Q: Which surface of the target, the bacterial UPF0237 protein DBY32_05990, does the binder cover?

A: Mainly a sheet of strands, with nearby loops and a helix near the C-terminus. Structures and changes in binding here all come from computation, not measurement.

Q: The target sequence is: MRIVVTIVGKDRVGIIARVSNVLAEHNINILNINQNIMDGFFNMVLIANMENADLQLDKLKEVFNTLGEELGVEARVQSEDIFTAMHRI

The starting 91-residue minibinder is: SPPKSVLFLIPAEDGSELFFQVIQLPGGTALVVLSLNGERNAIIIRDSELVDKLLSVDQDDPEDLKKAYKENWEEMRKIAKEKFGVKLKPL

Backbone model:
């Protein structure tokens, strides 16, 4: 299953490293990273493959919600399937 | 607290996938960030009605996301074309 991870908030040192470590700890491969810093906001959208993950999506959402609270940023995890439904209009 | 945001992954006419992200700013405005093929551009939109419509989407609900995309497609198409030179796949 492919997922989309979105991070938005005030720019802070080590955000990318923290996100990457969480994904690696759960055996999730990053496929693509789009990141940007504009007007003091850090914005990252990444695509990952959780086919071999050691937890389910609902638990991963909780992990990222906790990470987001710790870092003071929005951290969201969504199934890529949410977006493919839009393509089948 | 962090700003609200919404992400749309939109098919472009050439078969590529456009990342269309709306990030809340103060005063009823938003930052729109588009990313396609490694290129990124951003603009500020000041249409508070459009901003409210897009930011009120329940992103965990595929039907809500799809509805918002269909309802706002013309506005999003104009932004993509005029500001970033990207043609969206027709509905």

Substitutions are always in the binder. What does L31Y do, where Leu31 in strand 3 only grazes target Met38 and Asp39?

A: Predicted affinity increases greatly, and this becomes the running best. Tyr31 rests against Met38, while binder Pro3, Ile23 and Pro26 gain contact with target Gly9, Met38 and Phe41, respectively. The ring probably fills space that leucine leaves open.

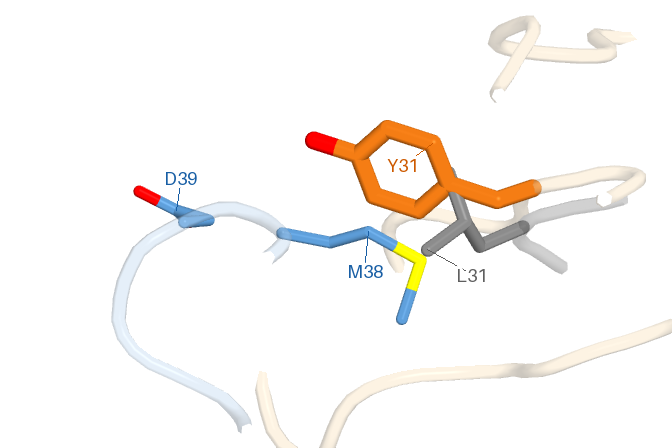
L31Y beside target Met38 and Asp39, with the old side chain gray, the new one orange and target residues blue. The close-ups each come from a single predicted structure, whose polar contacts are dashed; the text counts only contacts that most of the models share.

Q: What about P2L+L65Y+L91Q? Loop residue Pro2 touches target Val73, Leu65 in helix 2 touches target Ile82 and Met86, and terminal Leu91 has no lasting partner.

A: The combination is predicted to be helpful and becomes the running best. Leu2 keeps Val73, and Gln91 finds no stable contact. Tyr65 retains leucine's partners, reaches target Phe83 and hydrogen-bonds to target Gln78. A ring tipped with a hydroxyl plausibly suits this mixed surface, though its contribution is not isolated.

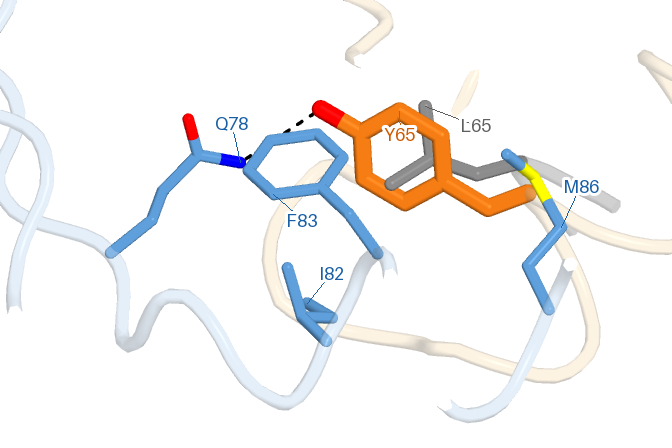
L65Y with target Gln78, Ile82, Phe83 and Met86.

Q: And F19D+K70I? Phe19 in strand 2 lies against target Val45 and Ile47; Lys70 in helix 2 brushes target Ile89.

A: Predicted affinity stays about level, so the running best stands. Asp19 only skims target Asn34 and Val45, and Ile70 has no firm contact. The phenyl ring may be dispensable.

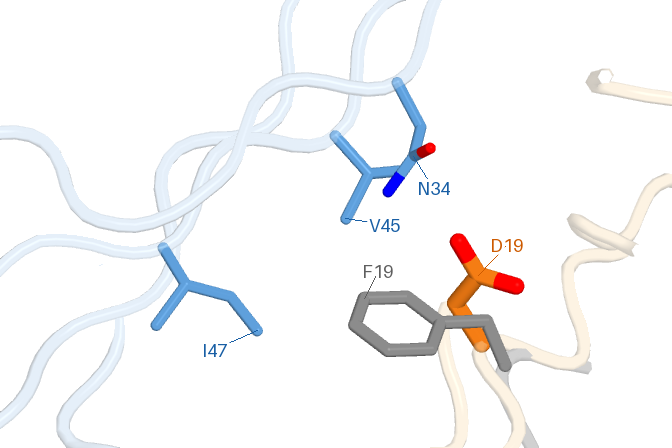
F19D with target Asn34, Val45 and Ile47.

Q: F19Q+R40Q changes the same phenylalanine, plus Arg40 in strand 4, which touches target Gln35 and Asn36 and hydrogen-bonds to the Gln35 backbone. What happens?

A: Predicted affinity increases, making this the running best. Gln19 hydrogen-bonds to target Asn34, as binder Ser35 stops doing so, and still touches Val45. Gln40 keeps only Asn36, and binder Tyr31 gains a hydrogen bond to target Asp39. Neutral amides may suit this asparagine-rich patch, but neither substitution can be credited alone.

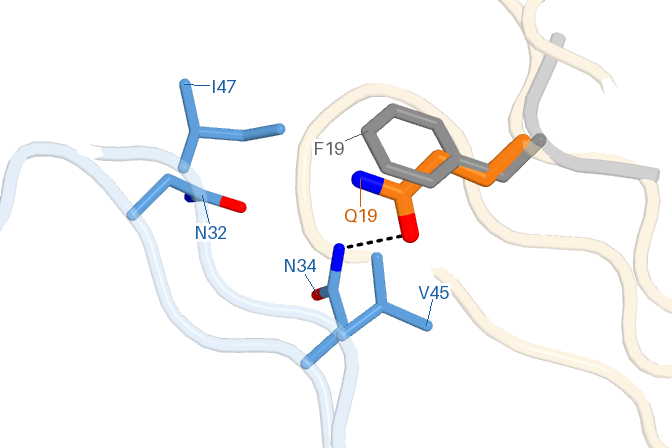
F19Q with target Asn32, Asn34, Val45 and Ile47.

Q: How does K83E+Q91V fare? Lys83 in helix 2 has no regular target contact, and Gln91 grazes target Met86 and Arg88.

A: It is predicted to be harmless but is not kept. Glu83 stays clear of the target, while Val91 meets target Ile89, perhaps too peripherally to matter.

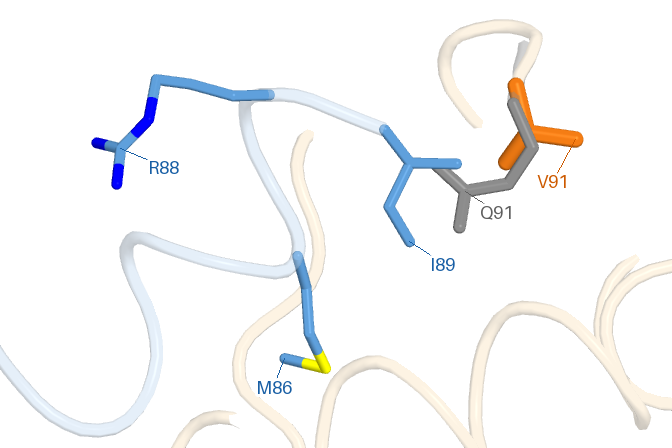
Q91V with target Met86, Arg88 and Ile89.

Q: In F8Y+Q40K+D61N, Phe8 in strand 1 touches target Met86, Gln40 touches target Asn36, and loop residue Asp61 skims target Ile82. What is the result?

A: The set is predicted to be harmful and is dropped. Tyr8 keeps Met86, Lys40 adds a hydrogen bond to the target's Gln35 backbone, and Asn61 loses touch. Binder Ser5, Ser35 and Pro62 lose interactions with target Glu74, Asn34 and Ile82, respectively. Which substitution is responsible is unclear.

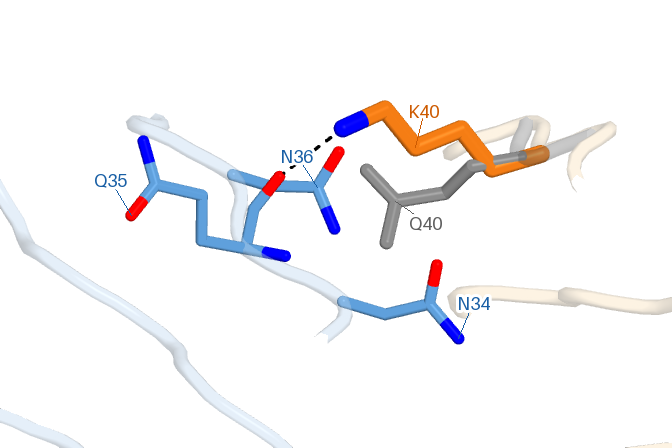
Q40K with target Asn34, Gln35 and Asn36.

Q: What does L2P do, given that Leu2 lies against target Val73?

A: Predicted affinity hardly moves, and leucine stays. Proline loses that contact, suggesting that position 2 contributes little to the earlier gain with Tyr65.

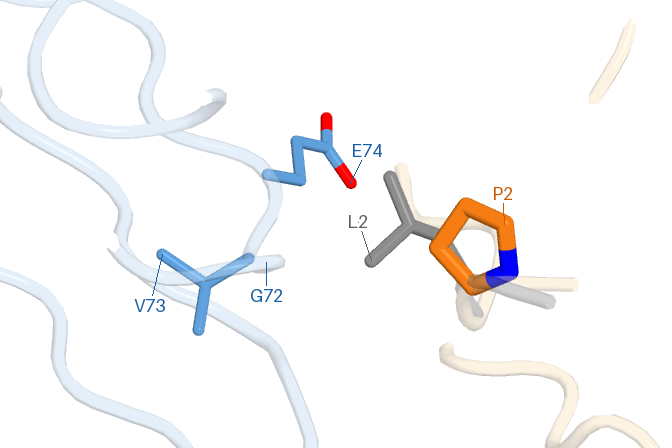
L2P with target Gly72, Val73 and Glu74.

Q: And Y31W, where Tyr31 touches target Met38 and hydrogen-bonds to Asp39?

A: Predicted affinity decreases, so tyrosine remains. Trp31 touches Met38 without the hydrogen bond, and binder Val33 and Ala42 lose Met38. The bulkier ring may unsettle its neighbors.

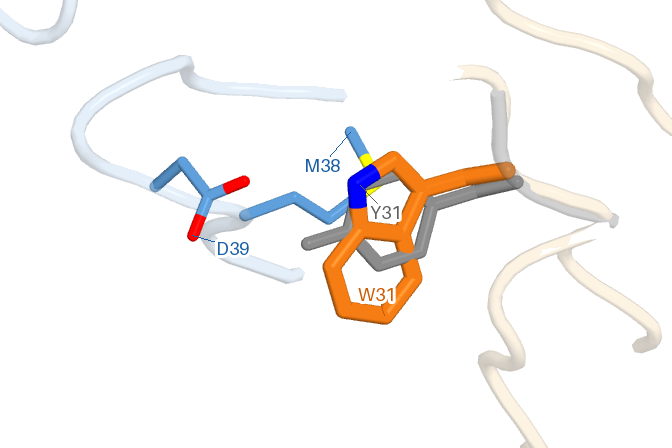
Y31W with target Met38 and Asp39.

Q: Loop residue Gln59 rests on target Arg76 and makes a backbone hydrogen bond with target Gln78. What does Q59S change?

A: Little in predicted affinity, and it is not adopted. Serine keeps both interactions, which apparently need no long side chain.

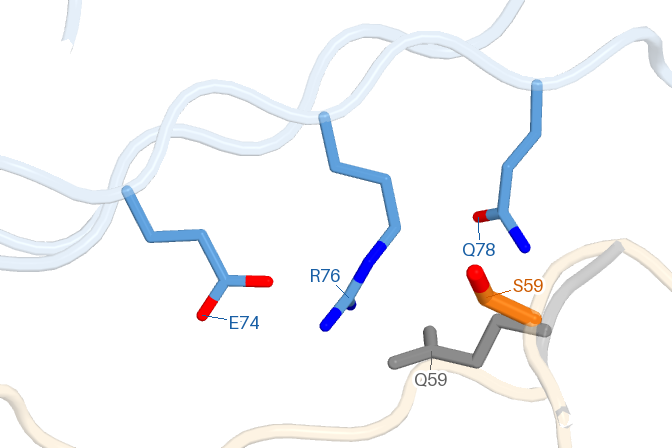
Q59S with target Glu74, Arg76 and Gln78.

Q: What about P3L+Y31Q? Pro3, in the opening loop, touches target Val8, Gly9 and Phe41; Tyr31 engages target Met38 and Asp39.

A: This pair is predicted to be harmful and is set aside. Leu3 loses Gly9, while Gln31 keeps Met38 but not the Asp39 hydrogen bond. Binder Val33 and Ala42 again lose Met38. Either substitution could loosen the fit.

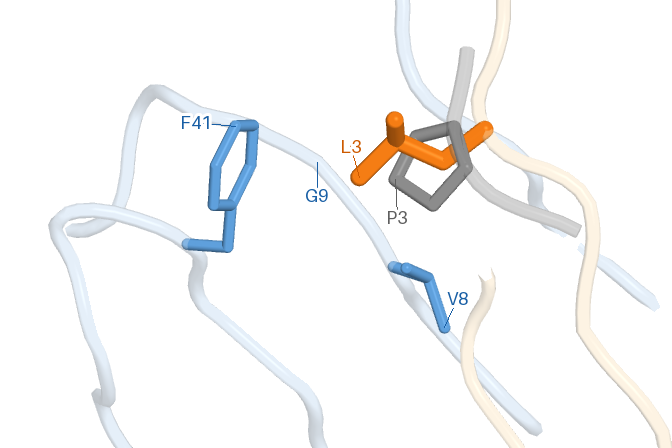
P3L with target Val8, Gly9 and Phe41.

Q: L25N+Y31L replaces that tyrosine along with Leu25 in strand 2, which lies against target Asp39 and Phe41. How does it compare?

A: Predicted affinity decreases sharply, and the candidate is discarded. Asn25 has no stable partner, Leu31 keeps only Met38, and binder Pro3 and Pro26 lose contacts. Undoing L31Y probably accounts for much of this, leaving Asn25's share uncertain.

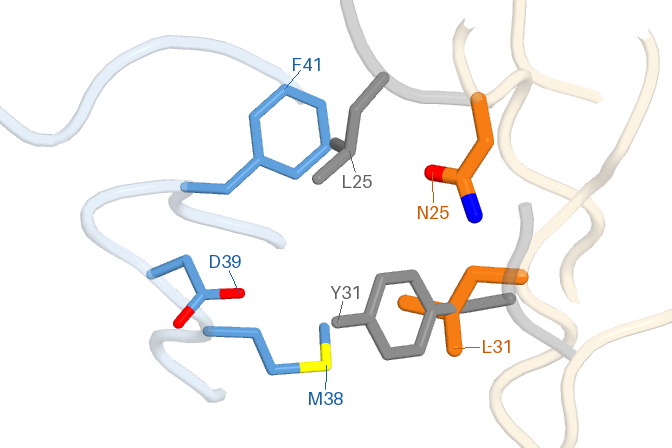
Y31L+L25N with target Met38, Asp39 and Phe41.

Q: And I43V+Q91V? Ile43 in strand 4 has no persistent target contact, and Gln91 brushes target Met86 and Arg88.

A: It is predicted to be harmless, leaving the running best in place. Val43 remains uninvolved, and Val91 again reaches target Ile89 without evident benefit.

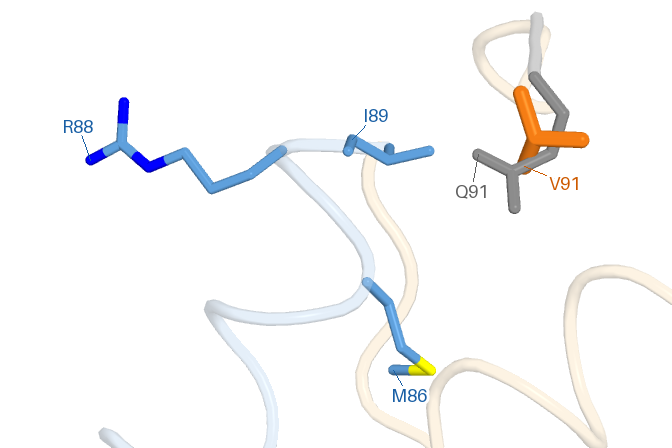
Q91V with target Met86, Arg88 and Ile89.

Q: Glu17 in strand 2 sits near the similarly charged target Glu80. What does E17D do?

A: Predicted affinity is essentially unchanged, so it is not retained. The shorter aspartate no longer approaches Glu80, suggesting that any repulsion is minor.

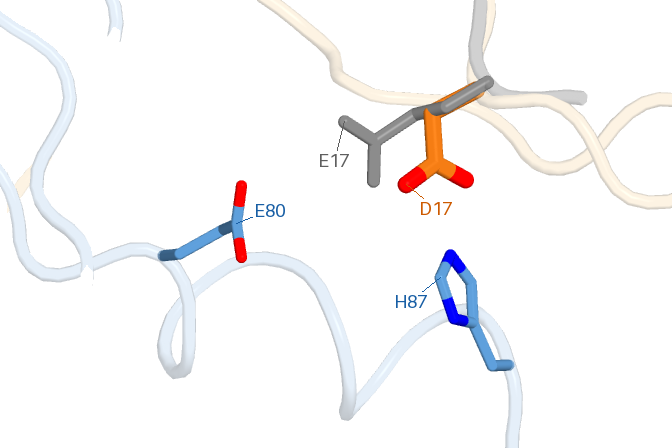
E17D with target Glu80 and His87.

Q: How about S35A+K78R+Q91L? Ser35 in strand 3 touches target Asn34, Lys78 in helix 2 has no steady partner, and Gln91 skims target Met86 and Arg88.

A: The trio is predicted to be harmless and is passed over. Ala35 still touches Asn34, Arg78 stays uninvolved, and Leu91 grazes target Ile89. The serine hydroxyl seems unnecessary here.

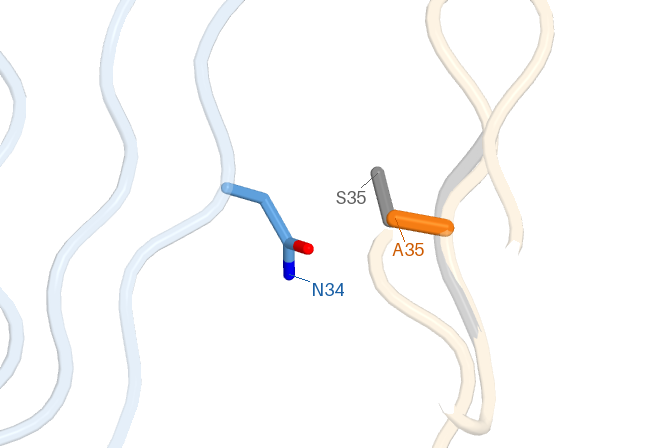
S35A with target Asn34.

Q: What follows from K66V, where Lys66 in helix 2 touches target Ala85?

A: There is no clear change in predicted affinity, and lysine stays. Valine touches both Ala85 and target Met86, so extra contact need not help.

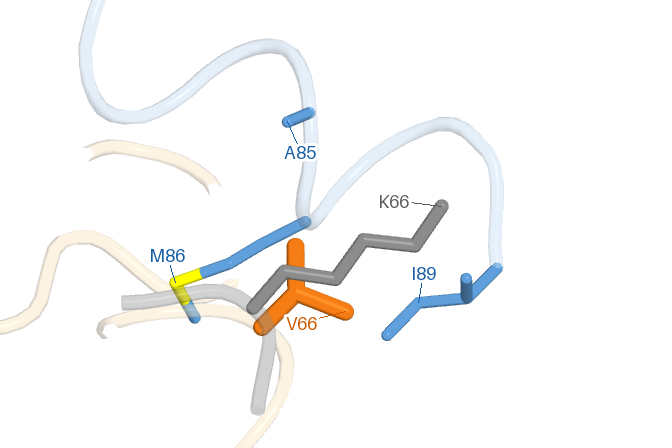
K66V with target Ala85, Met86 and Ile89.

Q: And K4Q+Q59N? Lys4 in strand 1 lacks a consistent target contact; Gln59 engages target Arg76 and Gln78.

A: Predicted affinity holds level, and neither is carried forward. Gln4 finds no partner, while Asn59 preserves both interactions, as serine does. Binder Ser5 gains hydrogen bonds to Arg76 with no apparent net benefit.

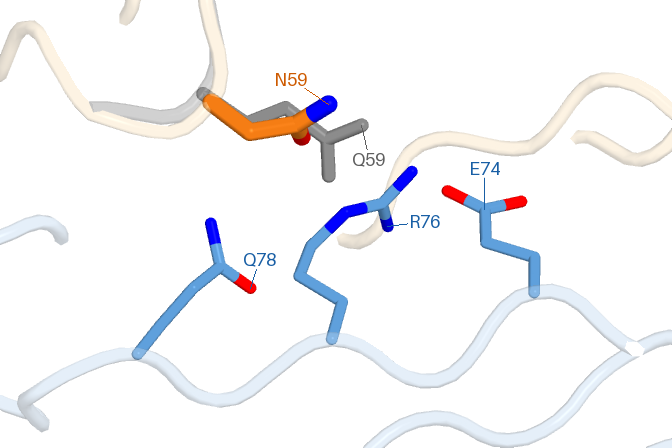
Q59N with target Glu74, Arg76 and Gln78.

Q: What does Y31V+Q59L+Q91L do? Tyr31 engages target Met38 and Asp39, Gln59 meets target Arg76 and Gln78, and Gln91 grazes target Met86 and Arg88.

A: It is predicted to be very harmful and is rejected. Val31 keeps Met38 but loses the Asp39 hydrogen bond, Leu59 retains glutamine's contacts, and Leu91 has none. Valine is the likeliest cause, since the other positions tolerate change in earlier candidates.

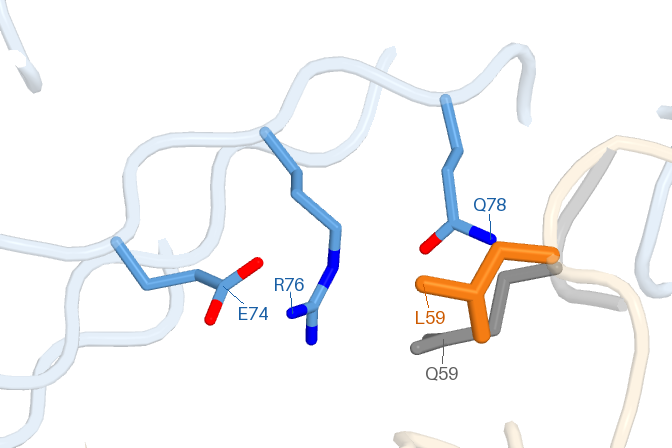
Q59L with target Glu74, Arg76 and Gln78.

Q: What about Y31I alone, replacing the tyrosine that engages target Met38 and Asp39?

A: Predicted affinity decreases steeply, so the running best stands. Ile31 touches Met38 without bonding to Asp39; binder Pro3 loses target Val8 and Gly9, and binder Leu25 loses Asp39. Hydrophobicity alone seems insufficient: tyrosine's shape and hydroxyl probably help seat this whole region.

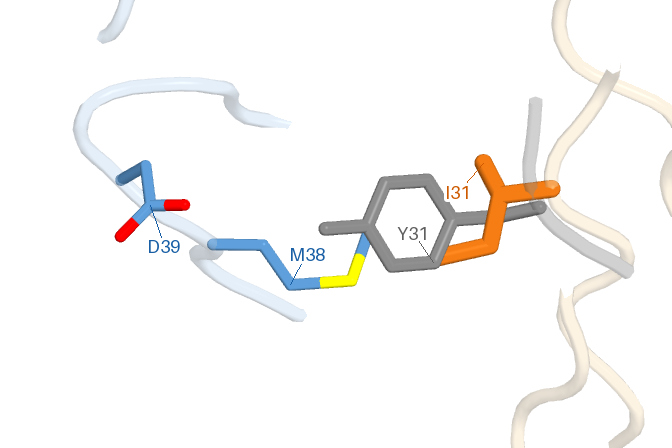
Y31I with target Met38 and Asp39.

Q: Which design is best overall?

A: The one carrying P2L+F19Q+L31Y+R40Q+L65Y+L91Q. It has a confidently modelled interface and is predicted to bind much more strongly than the start.

Its sequence is: SLPKSVLFLIPAEDGSELQFQVIQLPGGTAYVVLSLNGEQNAIIIRDSELVDKLLSVDQDDPEDYKKAYKENWEEMRKIAKEKFGVKLKPQ

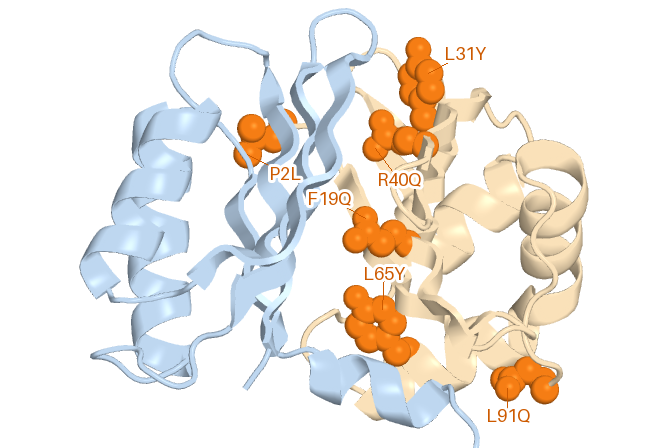
The final complex, target pale blue and binder pale orange, with side chains that differ from the start as orange spheres.

Q: What does this target want from a binder?

A: Above all, the predictions favor tyrosine at binder position 31, against target Met38 and Asp39. Beside it, binder Pro3 and Leu25 supply nonpolar contact with target Phe41, though neither is varied alone. Less certainly, because they arrive in combinations, the predictions favor Tyr65 against target Gln78, Ile82, Phe83 and Met86, and glutamines at 19 and 40 facing target Asn34 and Asn36.

Binder positions 2, 17, 59, 66 and 91 tolerate some variation. The predictions argue against F8Y+Q40K+D61N as a set and, most clearly, against replacing Tyr31, whether with bulkier tryptophan or with an aliphatic side chain such as isoleucine.